# Edits to a nanobody designed against a Christensenella nitroreductase family protein

## The starting design

The starting design was a 122-residue nanobody (VHH), numbered sequentially along its chain, modelled against a nitroreductase family protein from Christensenella. None of these binders was made or tested, and all structures and binding effects were computed.

Target sequence (possibly a single domain): MKMKLEEAIEGRRSIRTLEKGEHIGRKKIEEILKVARHAPNSYNMQGSRVVVLFDGESDQFWDITRDELRKVTPPDGFARTEKKLDGFRSGNGTLLFYEDMDLVEQMKENFPLYADKFDHWAQQNNAIFQYAVWLELYANDIAASLQHYNPLVDDAVAKRWDIPDEWLMIAQMPFGKAAEEPAPRSFKPLDEIVRFYE

Starting binder: QVQLQESGGGLVQAGGSLRLSCAVSGSISSGMPMDWYRQAPGKQRELVASLETDGGTDYADSVKGRFTITRDNAKNTVYLQMNSLKPEDTAVYYCHAEEVITGETYIVYEYWGQGTQVTVSS

Backbone model:
Amino acid sequence: MKMKLEEAIEGRRSIRTLEKGEHIGRKKIEEILKVARHAPNSYNMQGSRVVVLFDGESDQFWDITRDELRKVTPPDGFARTEKKLDGFRSGNGTLLFYEDMDLVEQMKENFPLYADKFDHWAQQNNAIFQYAVWLELYANDIAASLQHYNPLVDDAVAKRWDIPDEWLMIAQMPFGKAAEEPAPRSFKPLDEIVRFYE
Amino acid sequence: QVQLQESGGGLVQAGGSLRLSCAVSGSISSGMPMDWYRQAPGKQRELVASLETDGGTDYADSVKGRFTITRDNAKNTVYLQMNSLKPEDTAVYYCHAEEVITGETYIVYEYWGQGTQVTVSS
Repeated sequence: MKMKLEEAIEGRRSIRTLEKGEHIGRKKIEEILKVARHAPNSYNMQGSRVVVLFDGESDQFWDITRDELRKVTPPDGFARTEKKLDGFRSGNGTLLFYEDMDLVEQMKENFPLYADKFDHWAQQNNAIFQYAVWLELYANDIAASLQHYNPLVDDAVAKRWDIPDEWLMIAQMPFGKAAEEPAPRSFKPLDEIVRFYE
Repeated sequence: QVQLQESGGGLVQAGGSLRLSCAVSGSISSGMPMDWYRQAPGKQRELVASLETDGGTDYADSVKGRFTITRDNAKNTVYLQMNSLKPEDTAVYYCHAEEVITGETYIVYEYWGQGTQVTVSS
């Protein structure tokens, strides 16, 4: 049954503590990505790239992340970090979001008057795509959160999954079945964020 | 630089309540993750409660339903409300903050308070 857009936007929350739900395989994620690739992007450059890690591959990503964090985190306070990572690791999988920076550099050459904008626009394009993916995951009863352990993990991840040198890691999205309630939510008054002119 | 100072510890009978305070000073963002840890004599320091940037909370299984972590951003203070206290809650309680700086490099800073003793008698 298809979810209404408003319902997805209002209902999607960051869920950091995950567990395995029903199997989520390649076919389900392909269906989600086929919808999400309709996200707009500047000049239709289509620079976003995704690595999808299922089950044990996802476990390895979070094990790598823990090992890299242990190198830079004082040992007495590491329990907080480890508990968060366990929450991500316990889900069905993890999406790794990248941008193809060779393509971004090509756009700078093709449109030199805007050369200093493309790095920023590439980040915006990726964020819109991430949100579209997140909405589709939620509409399919799949919980997720958005994480930014880059650039800490980039070299180790690139070595493990043979990531092209030109791909820049932007974010990571662990996904699975919700094992926590979402955090409390509040909104600024609308008149603080909107101005109308008629 | 961030400094943390705990207060509110003391002696309490089993079943009682205490509220610990952690005053935060220095250049700290209102959204910095904050935690409470505890350490009983001869034991490893353990995470008790966590408060995330977005207000999300998490607790050790041994204290779920009894302890509540909250933040008052206007006062730059984090609290640990401890209800239904048990003798096994006896420990030194530490306030902890973590600051992650990202950019060209990834850097984690940690800040600890001096600790406050909580003793729960039978």

The binder's Asp35 in CDR1 and Glu52 in CDR2 formed salt bridges with the target's helical Arg80, while Asp54 and Asp58 in CDR2 paired with the target's Arg16 and Lys83. In CDR3, Tyr106 rested against target residues Leu69, Tyr149 and Leu152. The binder's Val108 and Glu110, with framework residues Tyr37, Leu47 and Trp112, covered the target from Val72 to Arg80. Each mutant was built on the running best and compared with it.

## p.Asp58Tyr

Asp58 in CDR2 had formed a salt bridge with the target's Lys83. Relative to the running best, predicted binding deteriorated, and the edit was dropped. The mutant could not be placed reliably on the target, possibly because neutral, bulky tyrosine could not replace the charge pair.

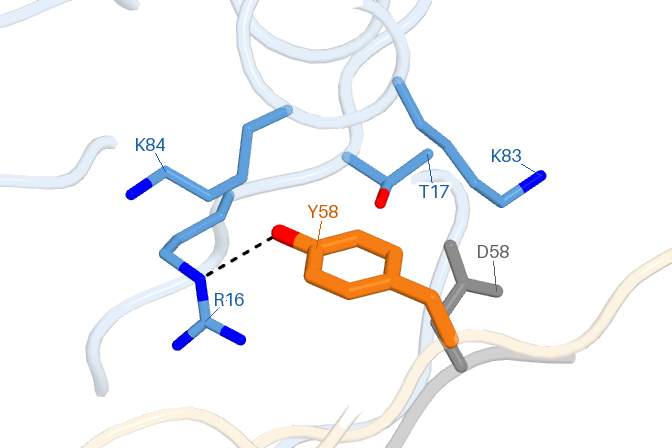
Close-up of p.Asp58Tyr near the target's Arg16, Lys83 and Lys84, with the old side chain gray, the new one orange and target residues blue. In every panel, a dashed line is a polar contact in that particular model; the text follows the consensus of the predictions, so the two can differ.

## p.Leu51Glu, p.Tyr106Ser and p.Glu110Asn

Leu51 in CDR2 had grazed the target's Arg80. In CDR3, Tyr106 had lain against the target's Leu69, Tyr149 and Leu152, and Glu110 had contacted its Pro74 and hydrogen-bonded to its Gly77 backbone. This mutant was predicted to bind far less avidly than the running best and was discarded. No dependable pose emerged. Removing an aromatic ring from a hydrophobic patch was a plausible cause, but no edit was isolated.

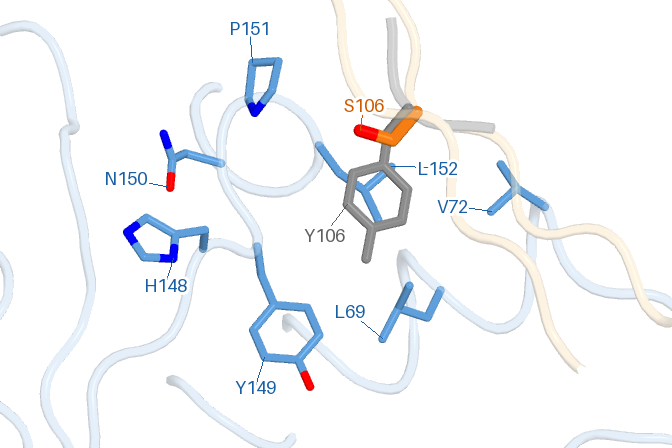
Close-up of p.Tyr106Ser with the target's Leu69, Tyr149 and Leu152.

## p.Glu52Tyr

Glu52 in CDR2 had been paired with the target's Arg80. The resulting design was modelled as a much looser binder and was not kept. Its position on the target was uncertain, which suggested that this site needed a carboxylate, lacked room for a ring, or both.

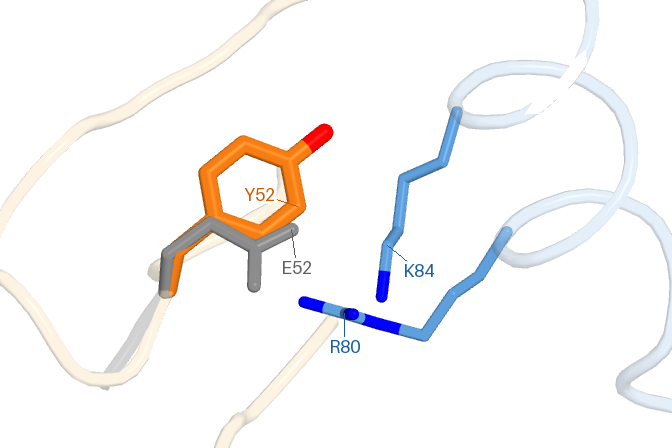
Close-up of p.Glu52Tyr, laid onto the earlier pose, with the target's Arg80 and Lys84.

## p.Asp35Thr

Asp35 in CDR1 had lain against the target's Arg80 in a salt bridge. With this edit, predicted binding went down sharply, and aspartate was retained. No reliable complex was obtained. Threonine is similar in size but uncharged, so the lost charge pair was the likely cause.

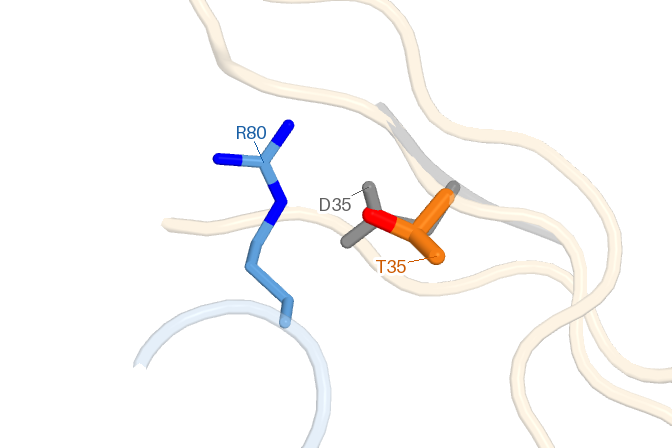
Close-up of p.Asp35Thr, laid onto the earlier pose, with the target's Arg80.

## p.Gly56Ile

Gly56 in CDR2 had only brushed the target's Ala183. The edit seemed to hurt predicted binding severely and was rejected. The mutant had no well-defined pose. Glycine allows backbone angles that other residues disfavor, so a large side chain may have distorted the loop.

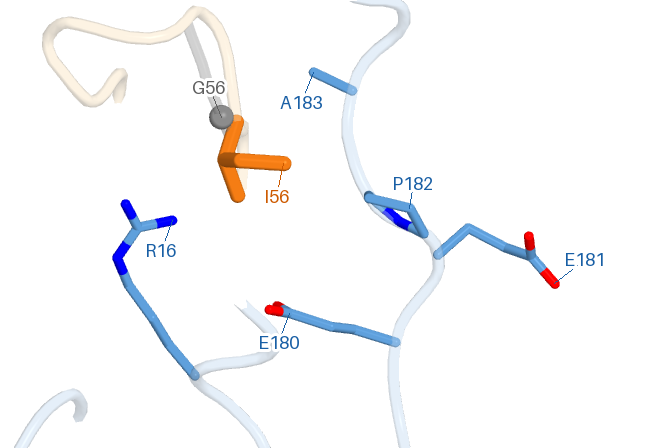
Close-up of p.Gly56Ile with the target's Arg16, Glu180 and Ala183.

## p.Glu104Thr

Glu104 in CDR3 had made marginal contact with the target's Pro151. Predicted binding improved, and this mutant became the running best. Thr104 remained just as peripheral, but the binder's Glu52 gained a salt bridge with the target's Lys84. A small shift in the binder's seating may have been responsible, since the local contact explained nothing.

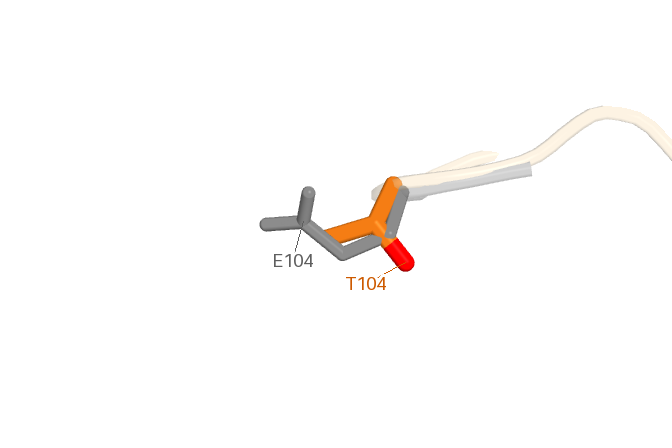
Close-up of p.Glu104Thr, with no target residue near enough to be drawn.

## p.Pro33Ala

Pro33 in CDR1 had lightly touched the target's Arg80. The mutant was expected to bind more avidly and replaced the running best, carrying Thr104 with it. Ala33 made the same faint contact, so the contacts did not explain the gain. Removing proline's backbone constraint may have helped the nearby Asp35 settle against the target.

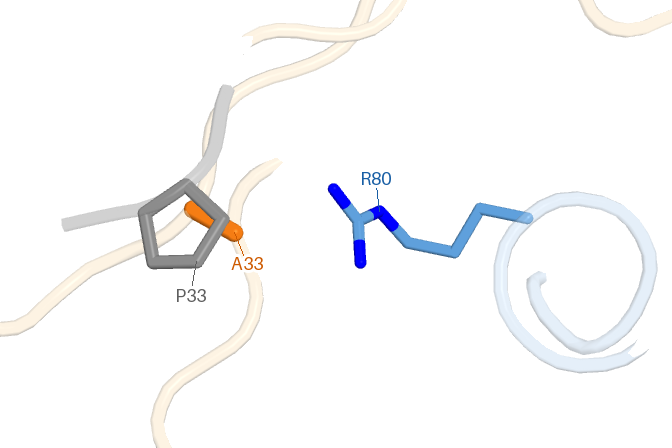
Close-up of p.Pro33Ala with the target's Arg80.

## p.Gly56Phe, p.Asp58Asn and p.Glu110Met

In the running best, Gly56 grazed the target's Arg16, Asp58 paired with its Lys83, and Glu110 rested on its Pro74. The combination was modelled as a looser binder and was set aside.

Phe56 reached the target's Arg16 and Glu180, and Met110 spread across its Thr73, Pro74 and Gly77. The binder's Ser50 also met the target's Arg80, and Glu52 paired with its Arg16. However, Asn58 touched the target's Lys83 without a salt bridge, and the binder's Tyr37 lost its hydrogen bond to the Arg80 backbone. These losses may have outweighed the added contacts, although no single edit could be blamed.

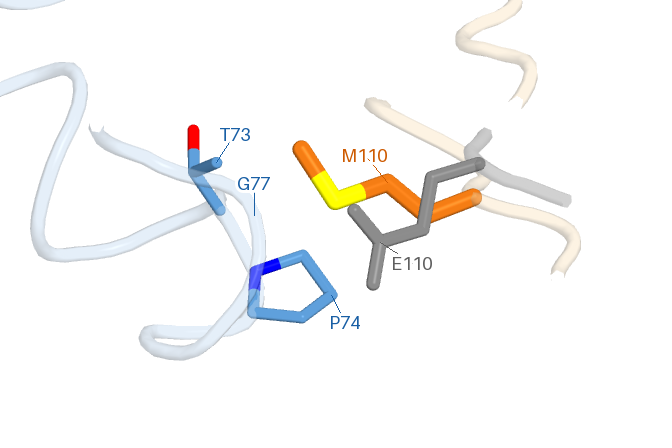
Close-up of p.Glu110Met with the target's Thr73, Pro74 and Gly77.

## p.Gly55Val, p.Tyr59Asp and p.Thr102Val

All three old residues had made only slight contacts: Gly55 and Tyr59 in CDR2 with the target's Ala183 and Lys83, respectively, and Thr102 in CDR3 with its Asn150 and Pro151. Predicted binding went down steeply, and none of the edits was kept. Val55 pressed against the target's Arg16, while the other contacts were unchanged. Crowding of that arginine was one possible cause.

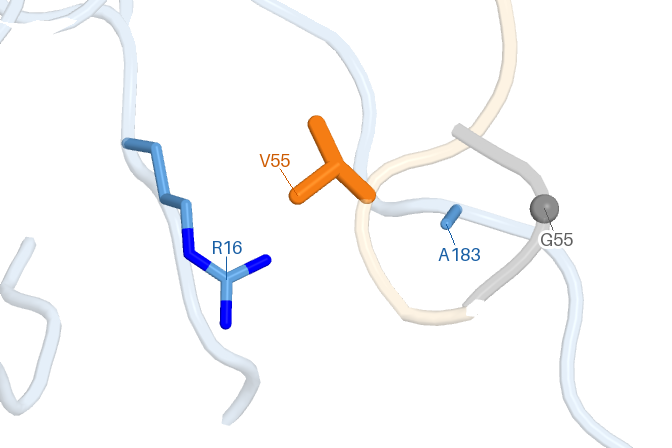
Close-up of p.Gly55Val, with the old binder laid onto the new pose, showing the target's Arg16 and Ala183.

## p.Met32Leu

Met32 in CDR1 had no consistent contact with the target. The edit seemed not to matter for predicted binding, and methionine stayed. Leu32 also remained clear of the target, although the binder's Val108 regained contact with the target's Val72. A conservative exchange outside the interface apparently changed little.

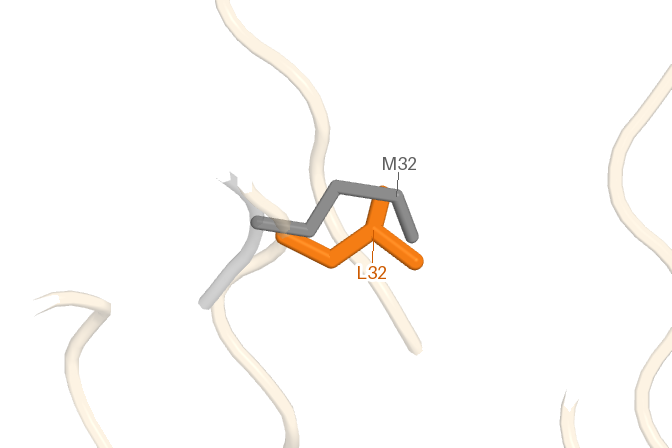
Close-up of p.Met32Leu, with no target residue within drawing range.

## p.Thr102His

Thr102 in CDR3 had skimmed the target's Asn150 and Pro151. Relative to the running best, predicted binding deteriorated greatly, and the edit was dropped. His102 lay against the target's His148 instead. The larger ring may have fitted poorly beside this target loop despite making a new contact.

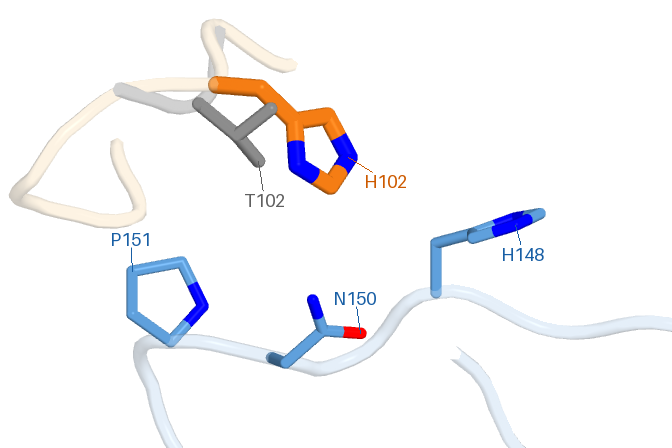
Close-up of p.Thr102His with the target's His148, Asn150 and Pro151.

## p.Gly55Val, p.Asp58Val and p.Gly103Ser

Gly55 had brushed the target's Ala183, Asp58 had paired with its Lys83, and Gly103 in CDR3 had grazed its Pro151. This mutant was predicted to bind far less avidly and was discarded. It had no trustworthy pose. The result fitted the earlier declines with Val55 or an uncharged residue 58, but did not separate the edits.

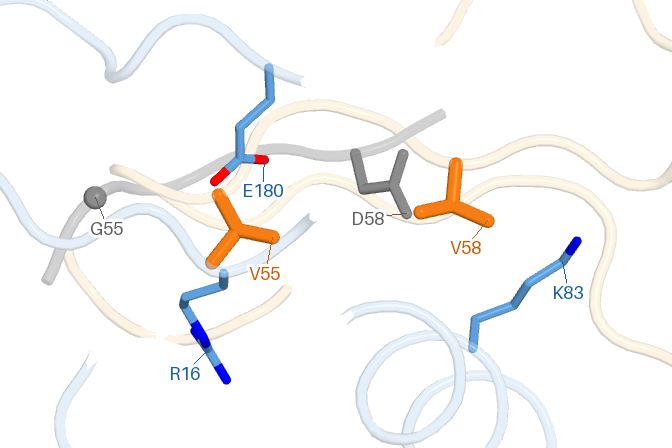
Close-up of p.Asp58Val and p.Gly55Val with the target's Arg16, Lys83 and Glu180.

## p.Gly55Asp

Gly55 in CDR2 had sat at the edge of the interface by the target's Ala183. The mutant was modelled as about as tight a binder as the running best, which remained in place. Asp55 kept the same slight contact and formed no salt bridge. The position evidently could accept a short, polar side chain.

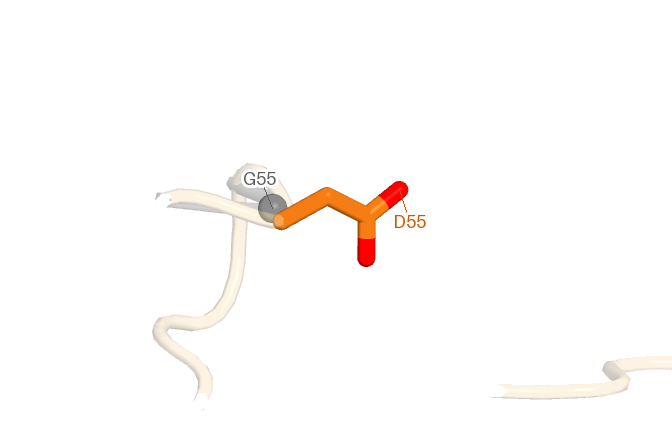
Close-up of p.Gly55Asp, with no target residue close enough to appear.

## p.Ser50Gly

Ser50 in CDR2 had lightly touched the target's Arg80. With this edit, predicted binding went down markedly, so serine was retained. Gly50 had no consistent target contact. So small a contact hardly explained the decline, and glycine may also have loosened the strand leading to the binder's Glu52.

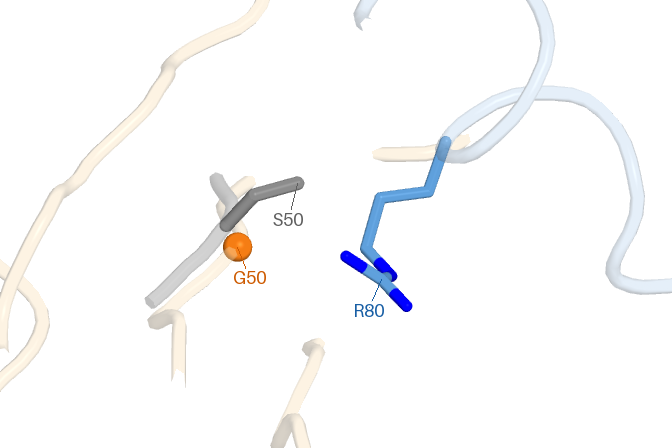
Close-up of p.Ser50Gly with the target's Arg80.

## p.Gly55Ile

Here too, the replaced Gly55 had only grazed the target's Ala183. The edit seemed to hurt predicted binding badly and was rejected. Ile55 pressed on the target's Arg16, which lost its salt bridge with the binder's Asp54. The binder's Ala33 and Ser50 closed in on the target's Arg80, but Tyr37 lost its hydrogen bonds to the target's Gly77 and Arg80 backbone. Since aspartate was tolerated and both valine-containing mutants declined, a branched hydrophobic side chain here probably displaced polar interactions.

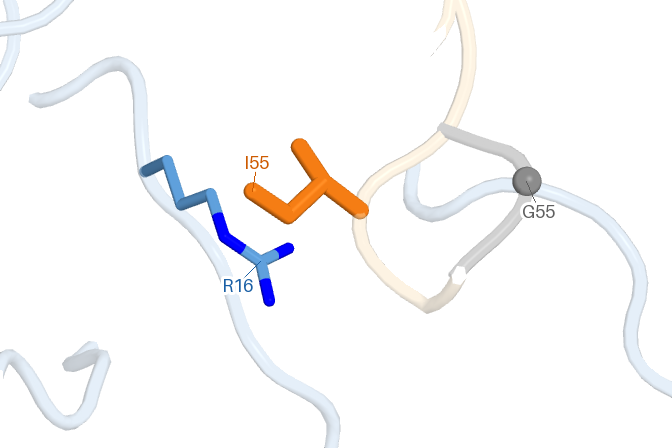
Close-up of p.Gly55Ile, with the old binder laid onto the new pose, showing the target's Arg16.

## p.Gly103Ser

Gly103 in CDR3 had been in faint contact with the target's Pro151. Predicted binding deteriorated, and glycine stayed. Ser103 made the same contact, which left the decline unexplained, although the loop may have needed glycine's backbone freedom.

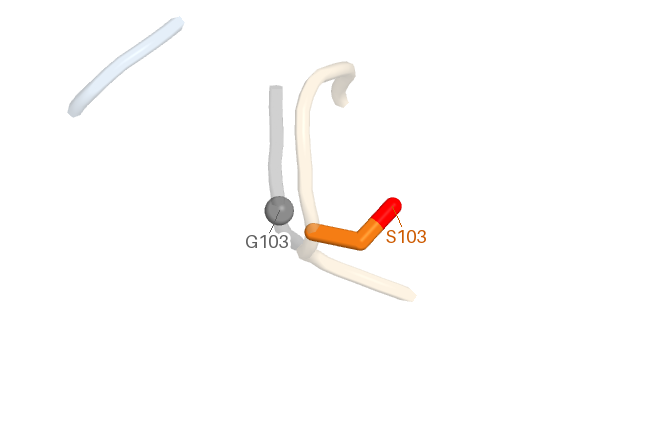
Close-up of p.Gly103Ser, with no target residue near enough to be shown.

## p.Ser29Thr, p.Gly55Asp and p.Glu98Leu

Ser29 in CDR1 had no consistent target contact, Gly55 had brushed the target's Ala183, and Glu98 in CDR3 had lain against its Arg80 in a salt bridge. The mutant was expected to bind more avidly and became the running best with all three edits.

Thr29 and Asp55 added no contacts, while Leu98 rested on the target's Arg80 without the charge pair. The binder's Glu52 now lay against the target's Lys84, and Glu110 recovered its hydrogen bond to the target's Gly77 backbone. With the binder's Asp35 and Glu52 already pairing with Arg80, nonpolar packing may have suited that arginine better than another acid. Asp55 alone had been neutral, but neither of the other edits was isolated.

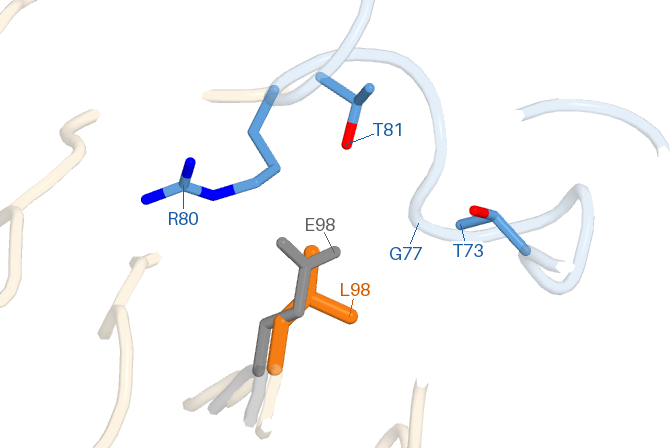
Close-up of p.Glu98Leu with the target's Thr73, Gly77, Arg80 and Thr81.

## p.Asp35Gln, p.Glu52Asp and p.Asp58Met

Asp35 had paired with the target's Arg80 and Asp58 with its Lys83. Glu52 had bridged the target's Arg80 and Lys84 while touching its Arg16. The resulting design was modelled as a far looser binder and was not kept. It could not be positioned reliably, probably because two acids were removed and another shortened, though their separate effects were unknown.

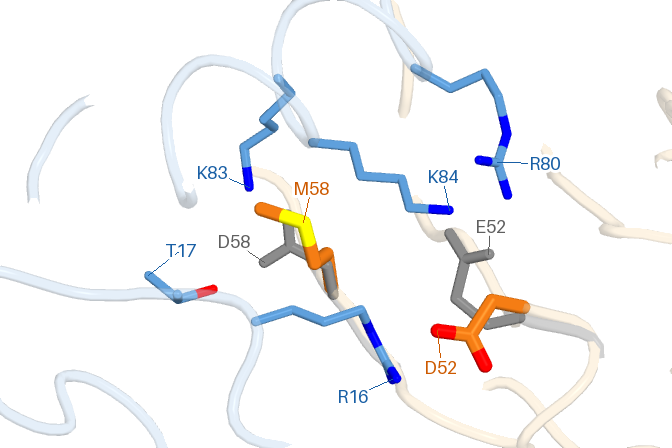
Close-up of p.Glu52Asp and p.Asp58Met, laid onto the earlier pose, with the target's Arg16, Arg80, Lys83 and Lys84.

## The final design

The best design overall carried p.Ser29Thr, p.Pro33Ala, p.Gly55Asp, p.Glu98Leu and p.Glu104Thr. It was predicted to bind far better than the starting design, with a confidently modelled interface.

Final binder: QVQLQESGGGLVQAGGSLRLSCAVSGSITSGMAMDWYRQAPGKQRELVASLETDDGTDYADSVKGRFTITRDNAKNTVYLQMNSLKPEDTAVYYCHALEVITGTTYIVYEYWGQGTQVTVSS

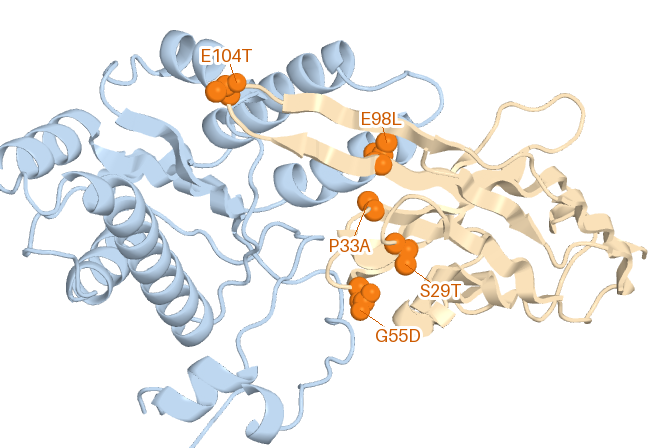
The whole final complex, with the target pale blue, the binder pale orange and side chains that differ from the start as orange spheres.

## What the predictions favored

The predictions favored acidic binder residues facing the target's basic cluster: Asp35 at Arg80, Glu52 at Arg80 and Lys84, Asp54 at Arg16, and Asp58 at Lys83. Every mutant that removed the charge at binder position 35, 52 or 58 had weaker predicted binding. Position 98 was different, accepting leucine against the target's Arg80 within a favorable combination.

The rest of the interface rested on packing and backbone hydrogen bonds, although these residues were not varied singly. The binder's aromatic Tyr106 covered the target's Leu69, Tyr149 and Leu152. Its Val108, Leu47 and Trp112 lay along the target from Val72 to Arg80, where Tyr37 and Glu110 bonded to the backbone.

At the binder's margins, the predictions favored small residues: Ala33, Ser50, Gly56, Thr102, Gly103 and Thr104, with glycine or aspartate at 55. They disfavored large or branched hydrophobic side chains at 55 and 56, histidine at 102, serine at 103 and glycine at 50. Extra contact was not enough to improve predicted binding, particularly when salt bridges or backbone hydrogen bonds were lost with it.